# A nanobody against coiled-coil-helix-coiled-coil-helix domain-containing protein 7

The starting design was a 124-residue nanobody (VHH) that sat against the helices of its target, mainly through its CDR2 and CDR3 loops. The target was coiled-coil-helix-coiled-coil-helix domain-containing protein 7 from Pancrustacea, or possibly one domain of it.

Target sequence: MPRNQNAEQDNPCLKEQELSFKCLNKNNFDRDKCEIYFANYNNCKEFWNKVKTERRAKGIAPYLPPLEERDGIKAEYMKGKPQQS

Starting design: QVQLQESGGGLVQAGGSLRLSCTTSGRTSSIKVMSWFRQAPGEEREFVGAIVLEIDITYYADSVKGRFTISRDNAKNTFYLQMNSLKTEDTAVYYCAASRGLEFLDRPGNYDYWGQGTQVTVSS

Folding the sequences together gives this model.
Amino acid sequence: MPRNQNAEQDNPCLKEQELSFKCLNKNNFDRDKCEIYFANYNNCKEFWNKVKTERRAKGIAPYLPPLEERDGIKAEYMKGKPQQS
Amino acid sequence: QVQLQESGGGLVQAGGSLRLSCTTSGRTSSIKVMSWFRQAPGEEREFVGAIVLEIDITYYADSVKGRFTISRDNAKNTFYLQMNSLKTEDTAVYYCAASRGLEFLDRPGNYDYWGQGTQVTVSS
Repeated sequence: MPRNQNAEQDNPCLKEQELSFKCLNKNNFDRDKCEIYFANYNNCKEFWNKVKTERRAKGIAPYLPPLEERDGIKAEYMKGKPQQS
Repeated sequence: QVQLQESGGGLVQAGGSLRLSCTTSGRTSSIKVMSWFRQAPGEEREFVGAIVLEIDITYYADSVKGRFTISRDNAKNTFYLQMNSLKTEDTAVYYCAASRGLEFLDRPGNYDYWGQGTQVTVSS
């Protein structure tokens, strides 16, 4: 059973986008205070674009992985990534 | 560096409530996110919810939304999970976790520091 609405299927960075908006709302839309949240959202988009590009090159459809595969793909990425302070 | 200690676990009847606590100590100034995860026997750790400390914004897994609430008491360096309307499927070891980063808040790999866990058992 799918867990979510169509928005989550089409936007793998929905939570990251939401964080950015919540930061702006909390800080009276002062973008300078929200730079790390924007960077986080952009990094998420870049990550999934890279995944889609690799799957397209290998002929693995759908190019954006289905919801049930995304947790595993993220888990593999996190194993090799140093944490940021 | 940072130490996390959970408490408040136990046995509770379905429909009941329980509040978990996580005390923090050490060099906590770099922590951006605090979260709760849970793990049932034979399963992987499952995200329960998180709070992004700077902006005081909470997120919850769909399975607990509306029933569980994260809060904190900065004076006591304590982070809470209030669990209401408990179900037998909520039975698990609950872990407190802390992260210096914001990436993929629902993935265990984001979290630098972990507590040892506290057992919650919900009986029917």

Residues are numbered sequentially along each chain, without an antibody scheme. In the binder's CDR2, V52, I55, I57 and Y59 lay across target L19, K22, C23 and Y37, while binder E54 hydrogen-bonded to that tyrosine. In CDR3, L102 rested on target I36, Y37 and N40, and F104 on target F47, K74, Y77 and M78. Nearby, binder E103, D106 and R107 formed salt bridges.

All structures and effects described here came from computational prediction, and none was measured. Each step was compared with the reference, meaning the best design up to that point.

## 1. L102I, L105I and N110T

Together, L102I, L105I and N110T were predicted to be tolerated but brought no gain, so the start remained the reference. Isoleucine at 102 met target I36, Y37 and N40 just as leucine had, consistent with their similar size and hydrophobicity. The other positions had been only marginally in contact.

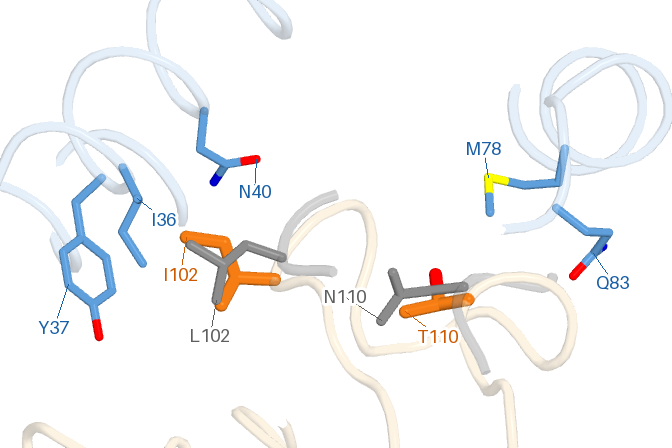
L102I and N110T near target I36, Y37, N40 and M78, with old side chains in gray, new ones in orange and target residues in blue. Only one of the repeated predictions is pictured each time, with dashes for its possible hydrogen bonds; the discussion ignores those that don't recur across predictions.

## 2. L102Y

L102Y was predicted to weaken binding greatly. Leucine had fitted against target I36, Y37 and N40, whereas the variant could not be placed reliably. The bulky, rigid ring may have been too much for this site.

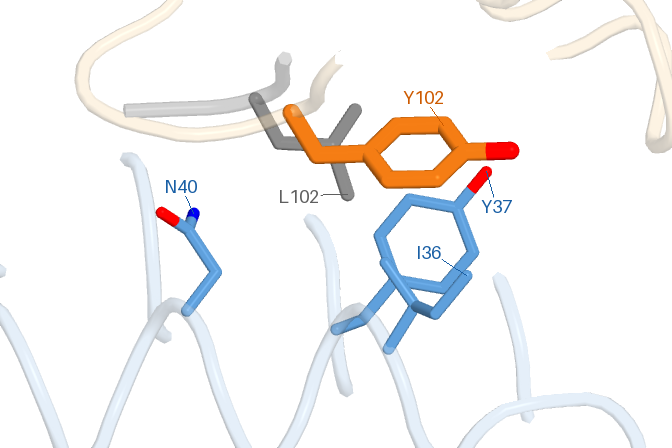
L102Y beside target I36, Y37 and N40.

## 3. R107I

R107I was computed to be favorable and entered the reference. Arginine had lain against target D71 and K74, forming a salt bridge with D71. Isoleucine gave up the bridge but kept both neighbors and added target A75, while binder N110 settled onto target M78. Removing a long, positive side chain from beside a lysine may have outweighed the lost charge pair.

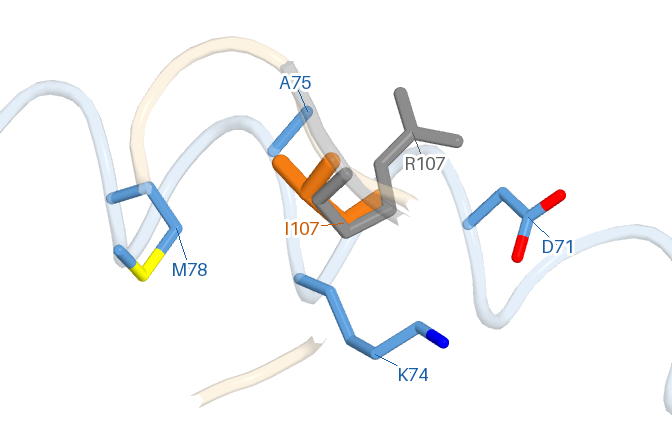
R107I with target D71, K74, A75 and M78.

## 4. I55V, F104E and L105Y

The combination of I55V, F104E and L105Y was predicted to be severely damaging. No dependable bound arrangement emerged. F104E was a plausible cause, since it put a carboxylate where a ring had met target F47, Y77 and M78, and burying a charge is costly. Its effect could not be separated from the others, however.

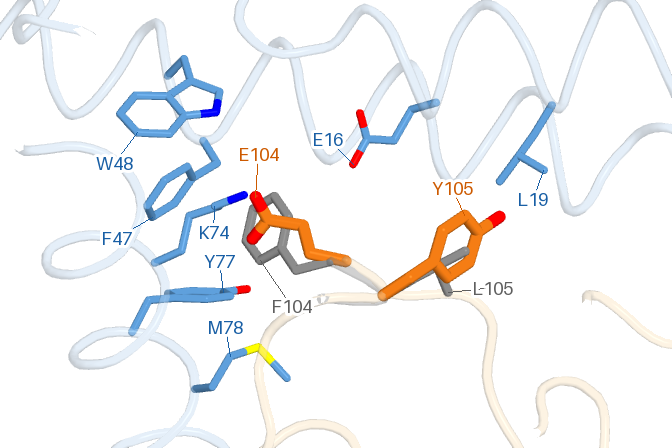
F104E and L105Y, superimposed on the earlier design's pose, near target L19, F47, Y77 and M78.

## 5. I55M, Y59K and R100L

Introducing I55M, Y59K and R100L was computed to be unfavorable. Methionine kept target C23 and Y37 but traded K26 for L19 and K22. Lysine at 59 left target L19 for K15 and came near the like-charged K74, while position 100 lost a faint contact with target Q84.

Binder E54 and I57 gained contacts, but binder V52 parted from target Y37 and binder D106 lost its bridge to target K15. Both charge repulsion and a rearranged CDR2 interface could have contributed.

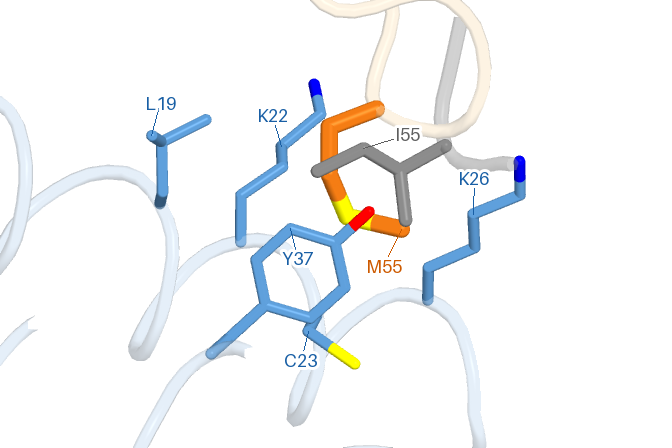
I55M among target L19, K22, C23, K26 and Y37.

## 6. K32N

On its own, K32N in CDR1 was predicted to weaken binding. Lysine had leaned on target I36, but asparagine made no lasting contact, and a new one between binder Y59 and target K15 did not compensate. Lysine's long hydrocarbon stem probably supplied reach that asparagine lacked.

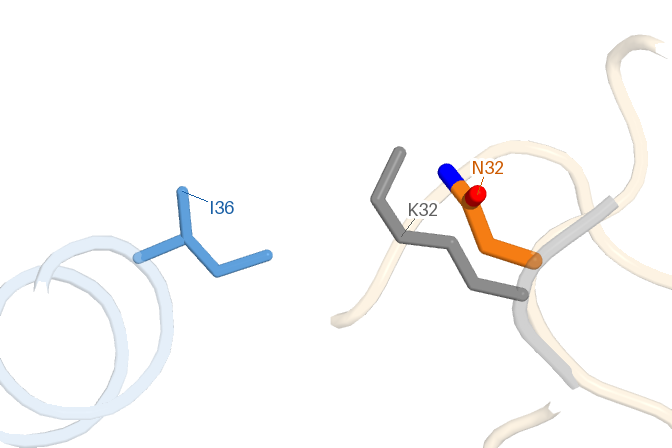
K32N next to target I36.

## 7. I107D

I107D was computed to be roughly neutral, and the reference kept isoleucine. Aspartate gave up the packing against target D71 and K74, instead hydrogen-bonding to the backbone of A75 and touching M78. Binder Y59 and E103 gained hydrogen bonds, while binder N110 lost target M78. That such different residues performed alike suggested that the gain in step 3 owed more to removing arginine than to adding hydrophobicity.

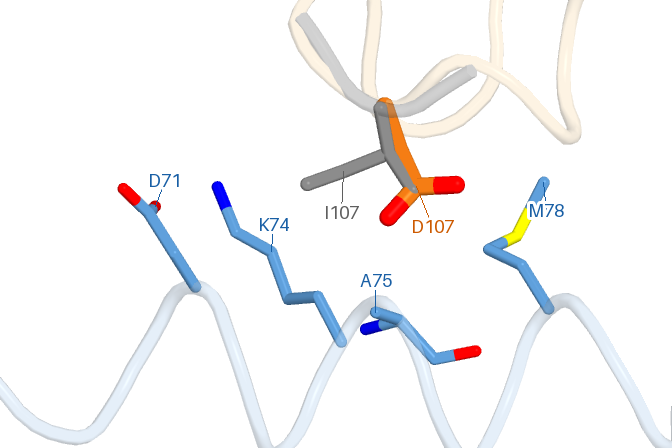
I107D with target D71, K74, A75 and M78.

## 8. E103W

E103W was predicted to be damaging. Tryptophan reached target F47 but forfeited glutamate's salt bridge to target K81, and binder N110 came away from target M78. The aromatic contact apparently did not repay those losses.

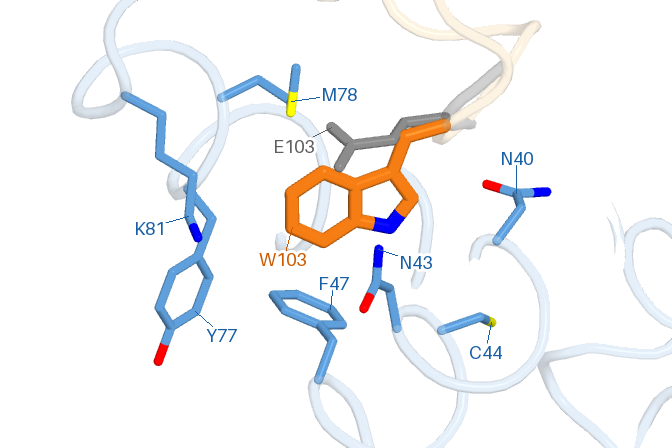
E103W amid target F47, Y77, M78 and K81.

## 9. D106E

The conservative D106E was predicted to be tolerated, leaving the reference unchanged. Aspartate had bridged to target K15 and K74 while sitting close to the negative D71. Glutamate only grazed the lysines, so lost attraction and relieved repulsion may have roughly cancelled.

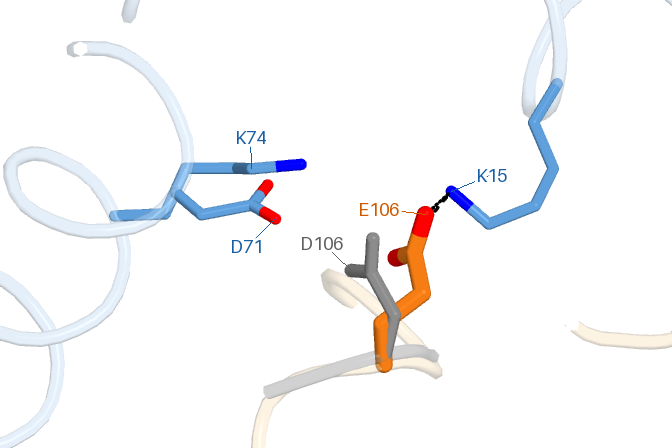
D106E near target K15, D71 and K74.

## 10. R100E, L102R and E103H

As a group, R100E, L102R and E103H were computed to be unfavorable. Position 100 stayed peripheral, and arginine at 102 retained target I36 and Y37 but not N40. Histidine at 103 exchanged the bridge to target K81 for a hydrogen bond to N40 and contact with N43. Binder K32 also lost target I36, though binder Y59 gained a hydrogen bond. The missing bridge and a charge at a formerly nonpolar position were both plausible costs.

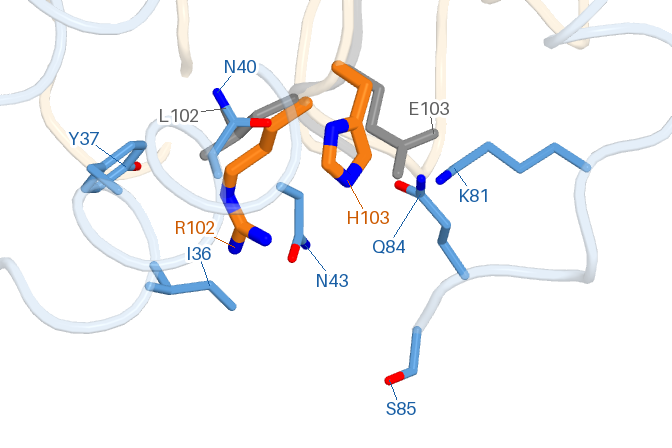
E103H and L102R with target I36, Y37, N40, N43 and K81.

## 11. Y59I, F104Y and D106A

Y59I, F104Y and D106A together were predicted to weaken binding sharply. The variant's placement was too uncertain for new contacts to be read. It had lost the ring that lay on target L19 and the acid that paired with target K15 and K74, and it added a hydroxyl at a largely hydrophobic site. Any of these might have mattered.

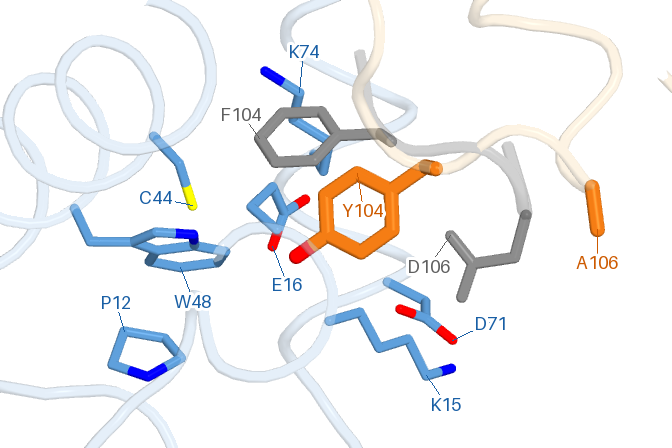
F104Y and D106A near target K15, E16, W48, D71 and K74.

## 12. E54D, L102R and D112E

Combining E54D, L102R and D112E was computed to be highly unfavorable, and gave no trustworthy complex. Binder D112 had made no stable contact, so suspicion fell on the other substitutions. A shorter acid at 54 might have missed the hydrogen bond to target Y37, while arginine again displaced leucine beside that same tyrosine.

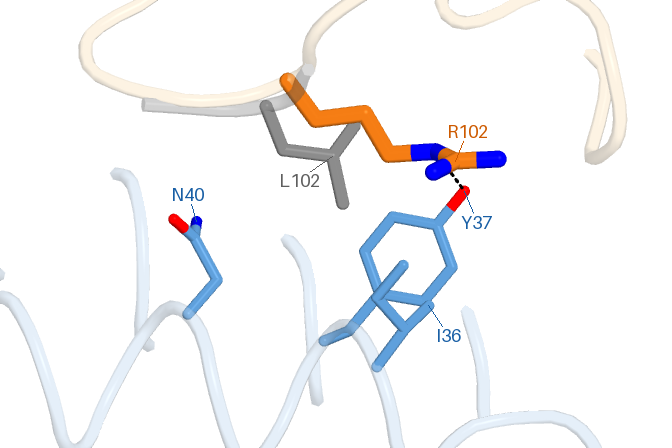
L102R beside target I36, Y37 and N40.

## 13. I57V, E103F and F104G

The set I57V, E103F and F104G was predicted to be very damaging. Valine preserved the contact with target K22. Glycine at 104 merely brushed target E16, and the new phenylalanine at 103 took over the vacated surface on target F47, K74, Y77 and M78, with the K81 bridge gone. In this combination, a ring supplied from the neighboring position did not appear to replace the original arrangement.

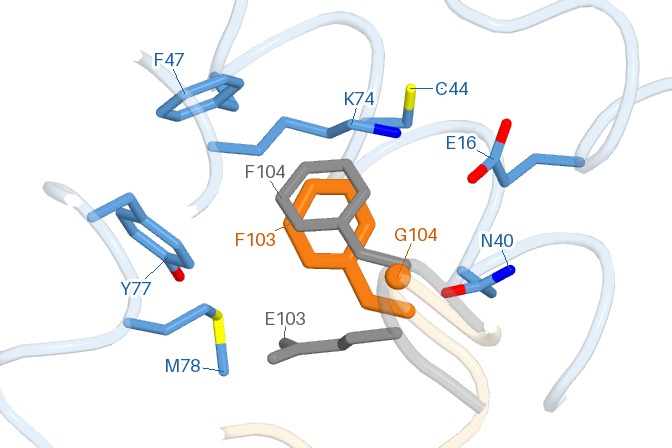
E103F and F104G with target E16, F47, K74, Y77 and M78.

## 14. I57T

I57T was predicted to be advantageous and joined R107I in the reference. Threonine lay against target K22 as isoleucine had, and binder Y59 gained contact with target K15. A smaller, more polar residue may have suited the lysine's surroundings, although the contacts offered little explanation.

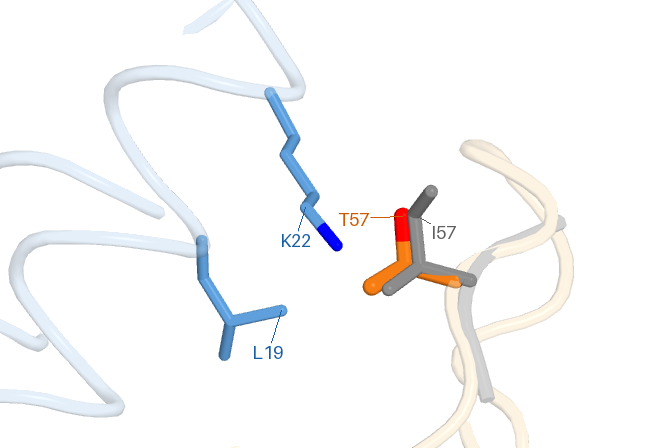
I57T alongside target L19 and K22.

## 15. I55V, L105I and D106E

Made together, I55V, L105I and D106E were predicted to strengthen binding, and all were carried forward. Valine at 55 kept target C23 and exchanged K26 and Y37 for K22. Position 105 went from skimming target L19 to resting on K15. In the reference, binder D106 had bridged only to target K74, whereas glutamate also reached K15, though it remained near D71.

Each substitution had appeared earlier in a neutral or unfavorable variant. The benefit therefore could not be assigned to any one of them, and may have depended on the surrounding sequence.

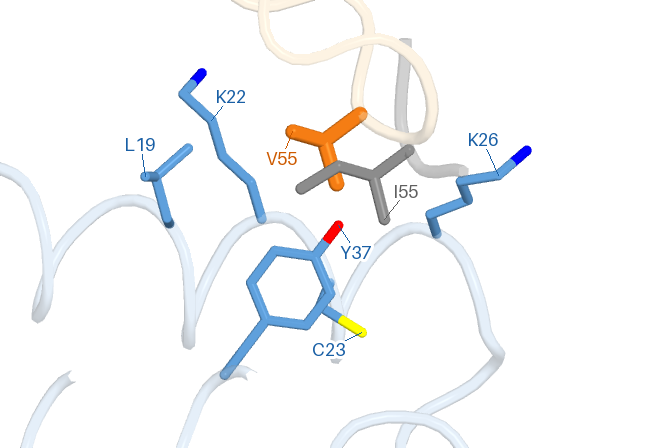
I55V among target L19, K22, C23, K26 and Y37.

## 16. L102T

L102T was computed to be strongly unfavorable. Threonine kept the contact with target Y37 and the backbone hydrogen bond to N40, and even added a side-chain hydrogen bond there. However, it lost leucine's packing against target I36 and N40, suggesting that nonpolar coverage mattered more than the extra bond.

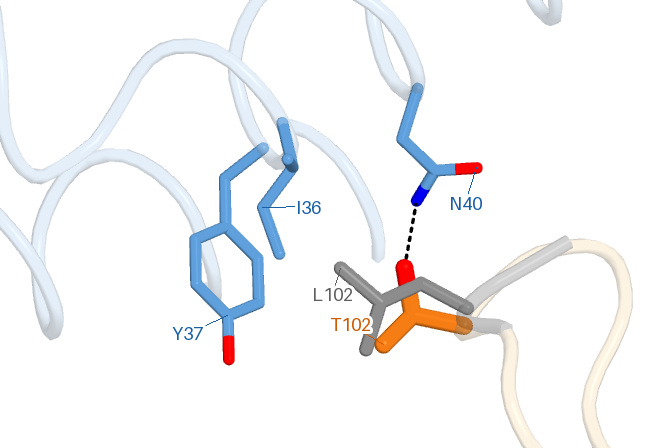
L102T beside target I36, Y37 and N40.

## 17. L102E

With L102E, binding was predicted to weaken drastically. The variant had no reliable position on the target. A likely reason was the cost of stripping water from a carboxylate where leucine had covered target I36 and Y37.

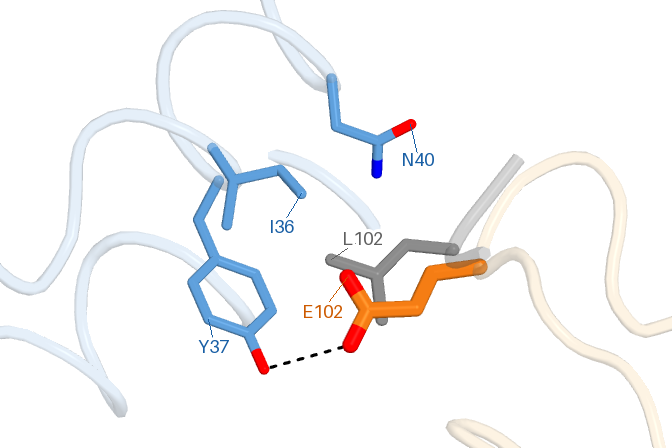
L102E beside target I36, Y37 and N40.

## The final design

The best design overall came from step 15 and carried I55V, I57T, L105I, D106E and R107I. It was computed to be far more favorable than the start, and its interface was predicted with confidence.

Final sequence: QVQLQESGGGLVQAGGSLRLSCTTSGRTSSIKVMSWFRQAPGEEREFVGAIVLEVDTTYYADSVKGRFTISRDNAKNTFYLQMNSLKTEDTAVYYCAASRGLEFIEIPGNYDYWGQGTQVTVSS

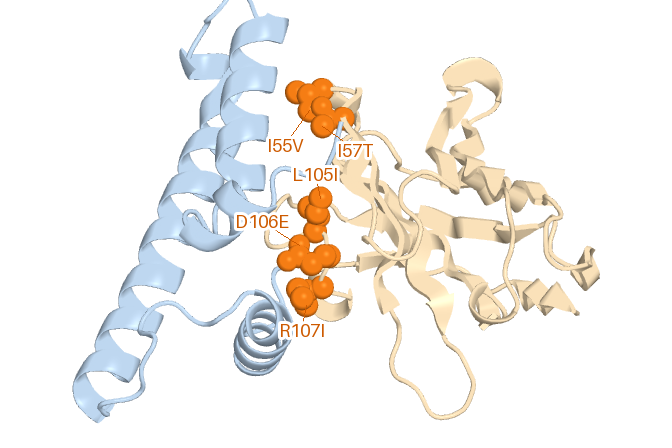
The whole final complex, with the target pale blue, the binder pale orange and side chains that differ from the start as orange spheres.

## What this target wants from a binder

The predictions most clearly favored a medium-sized aliphatic residue at binder position 102, against target I36, Y37 and N40. Leucine served, and isoleucine was tolerated in combination. They also favored keeping binder F104 against target F47, K74 and Y77, although it was never changed alone.

Around this core, they favored binder K32 reaching target I36, binder E103 pairing with target K81, and an acid at 106 facing target K15 and K74. Threonine was preferred to isoleucine at 57, and isoleucine or aspartate to arginine at 107. Support for binder E54, V55, Y59 and I105 came only from combined substitutions.

The predictions argued against aromatic, charged or small polar residues at 102, against replacing F104, and against giving up the K81 salt bridge for added bulk.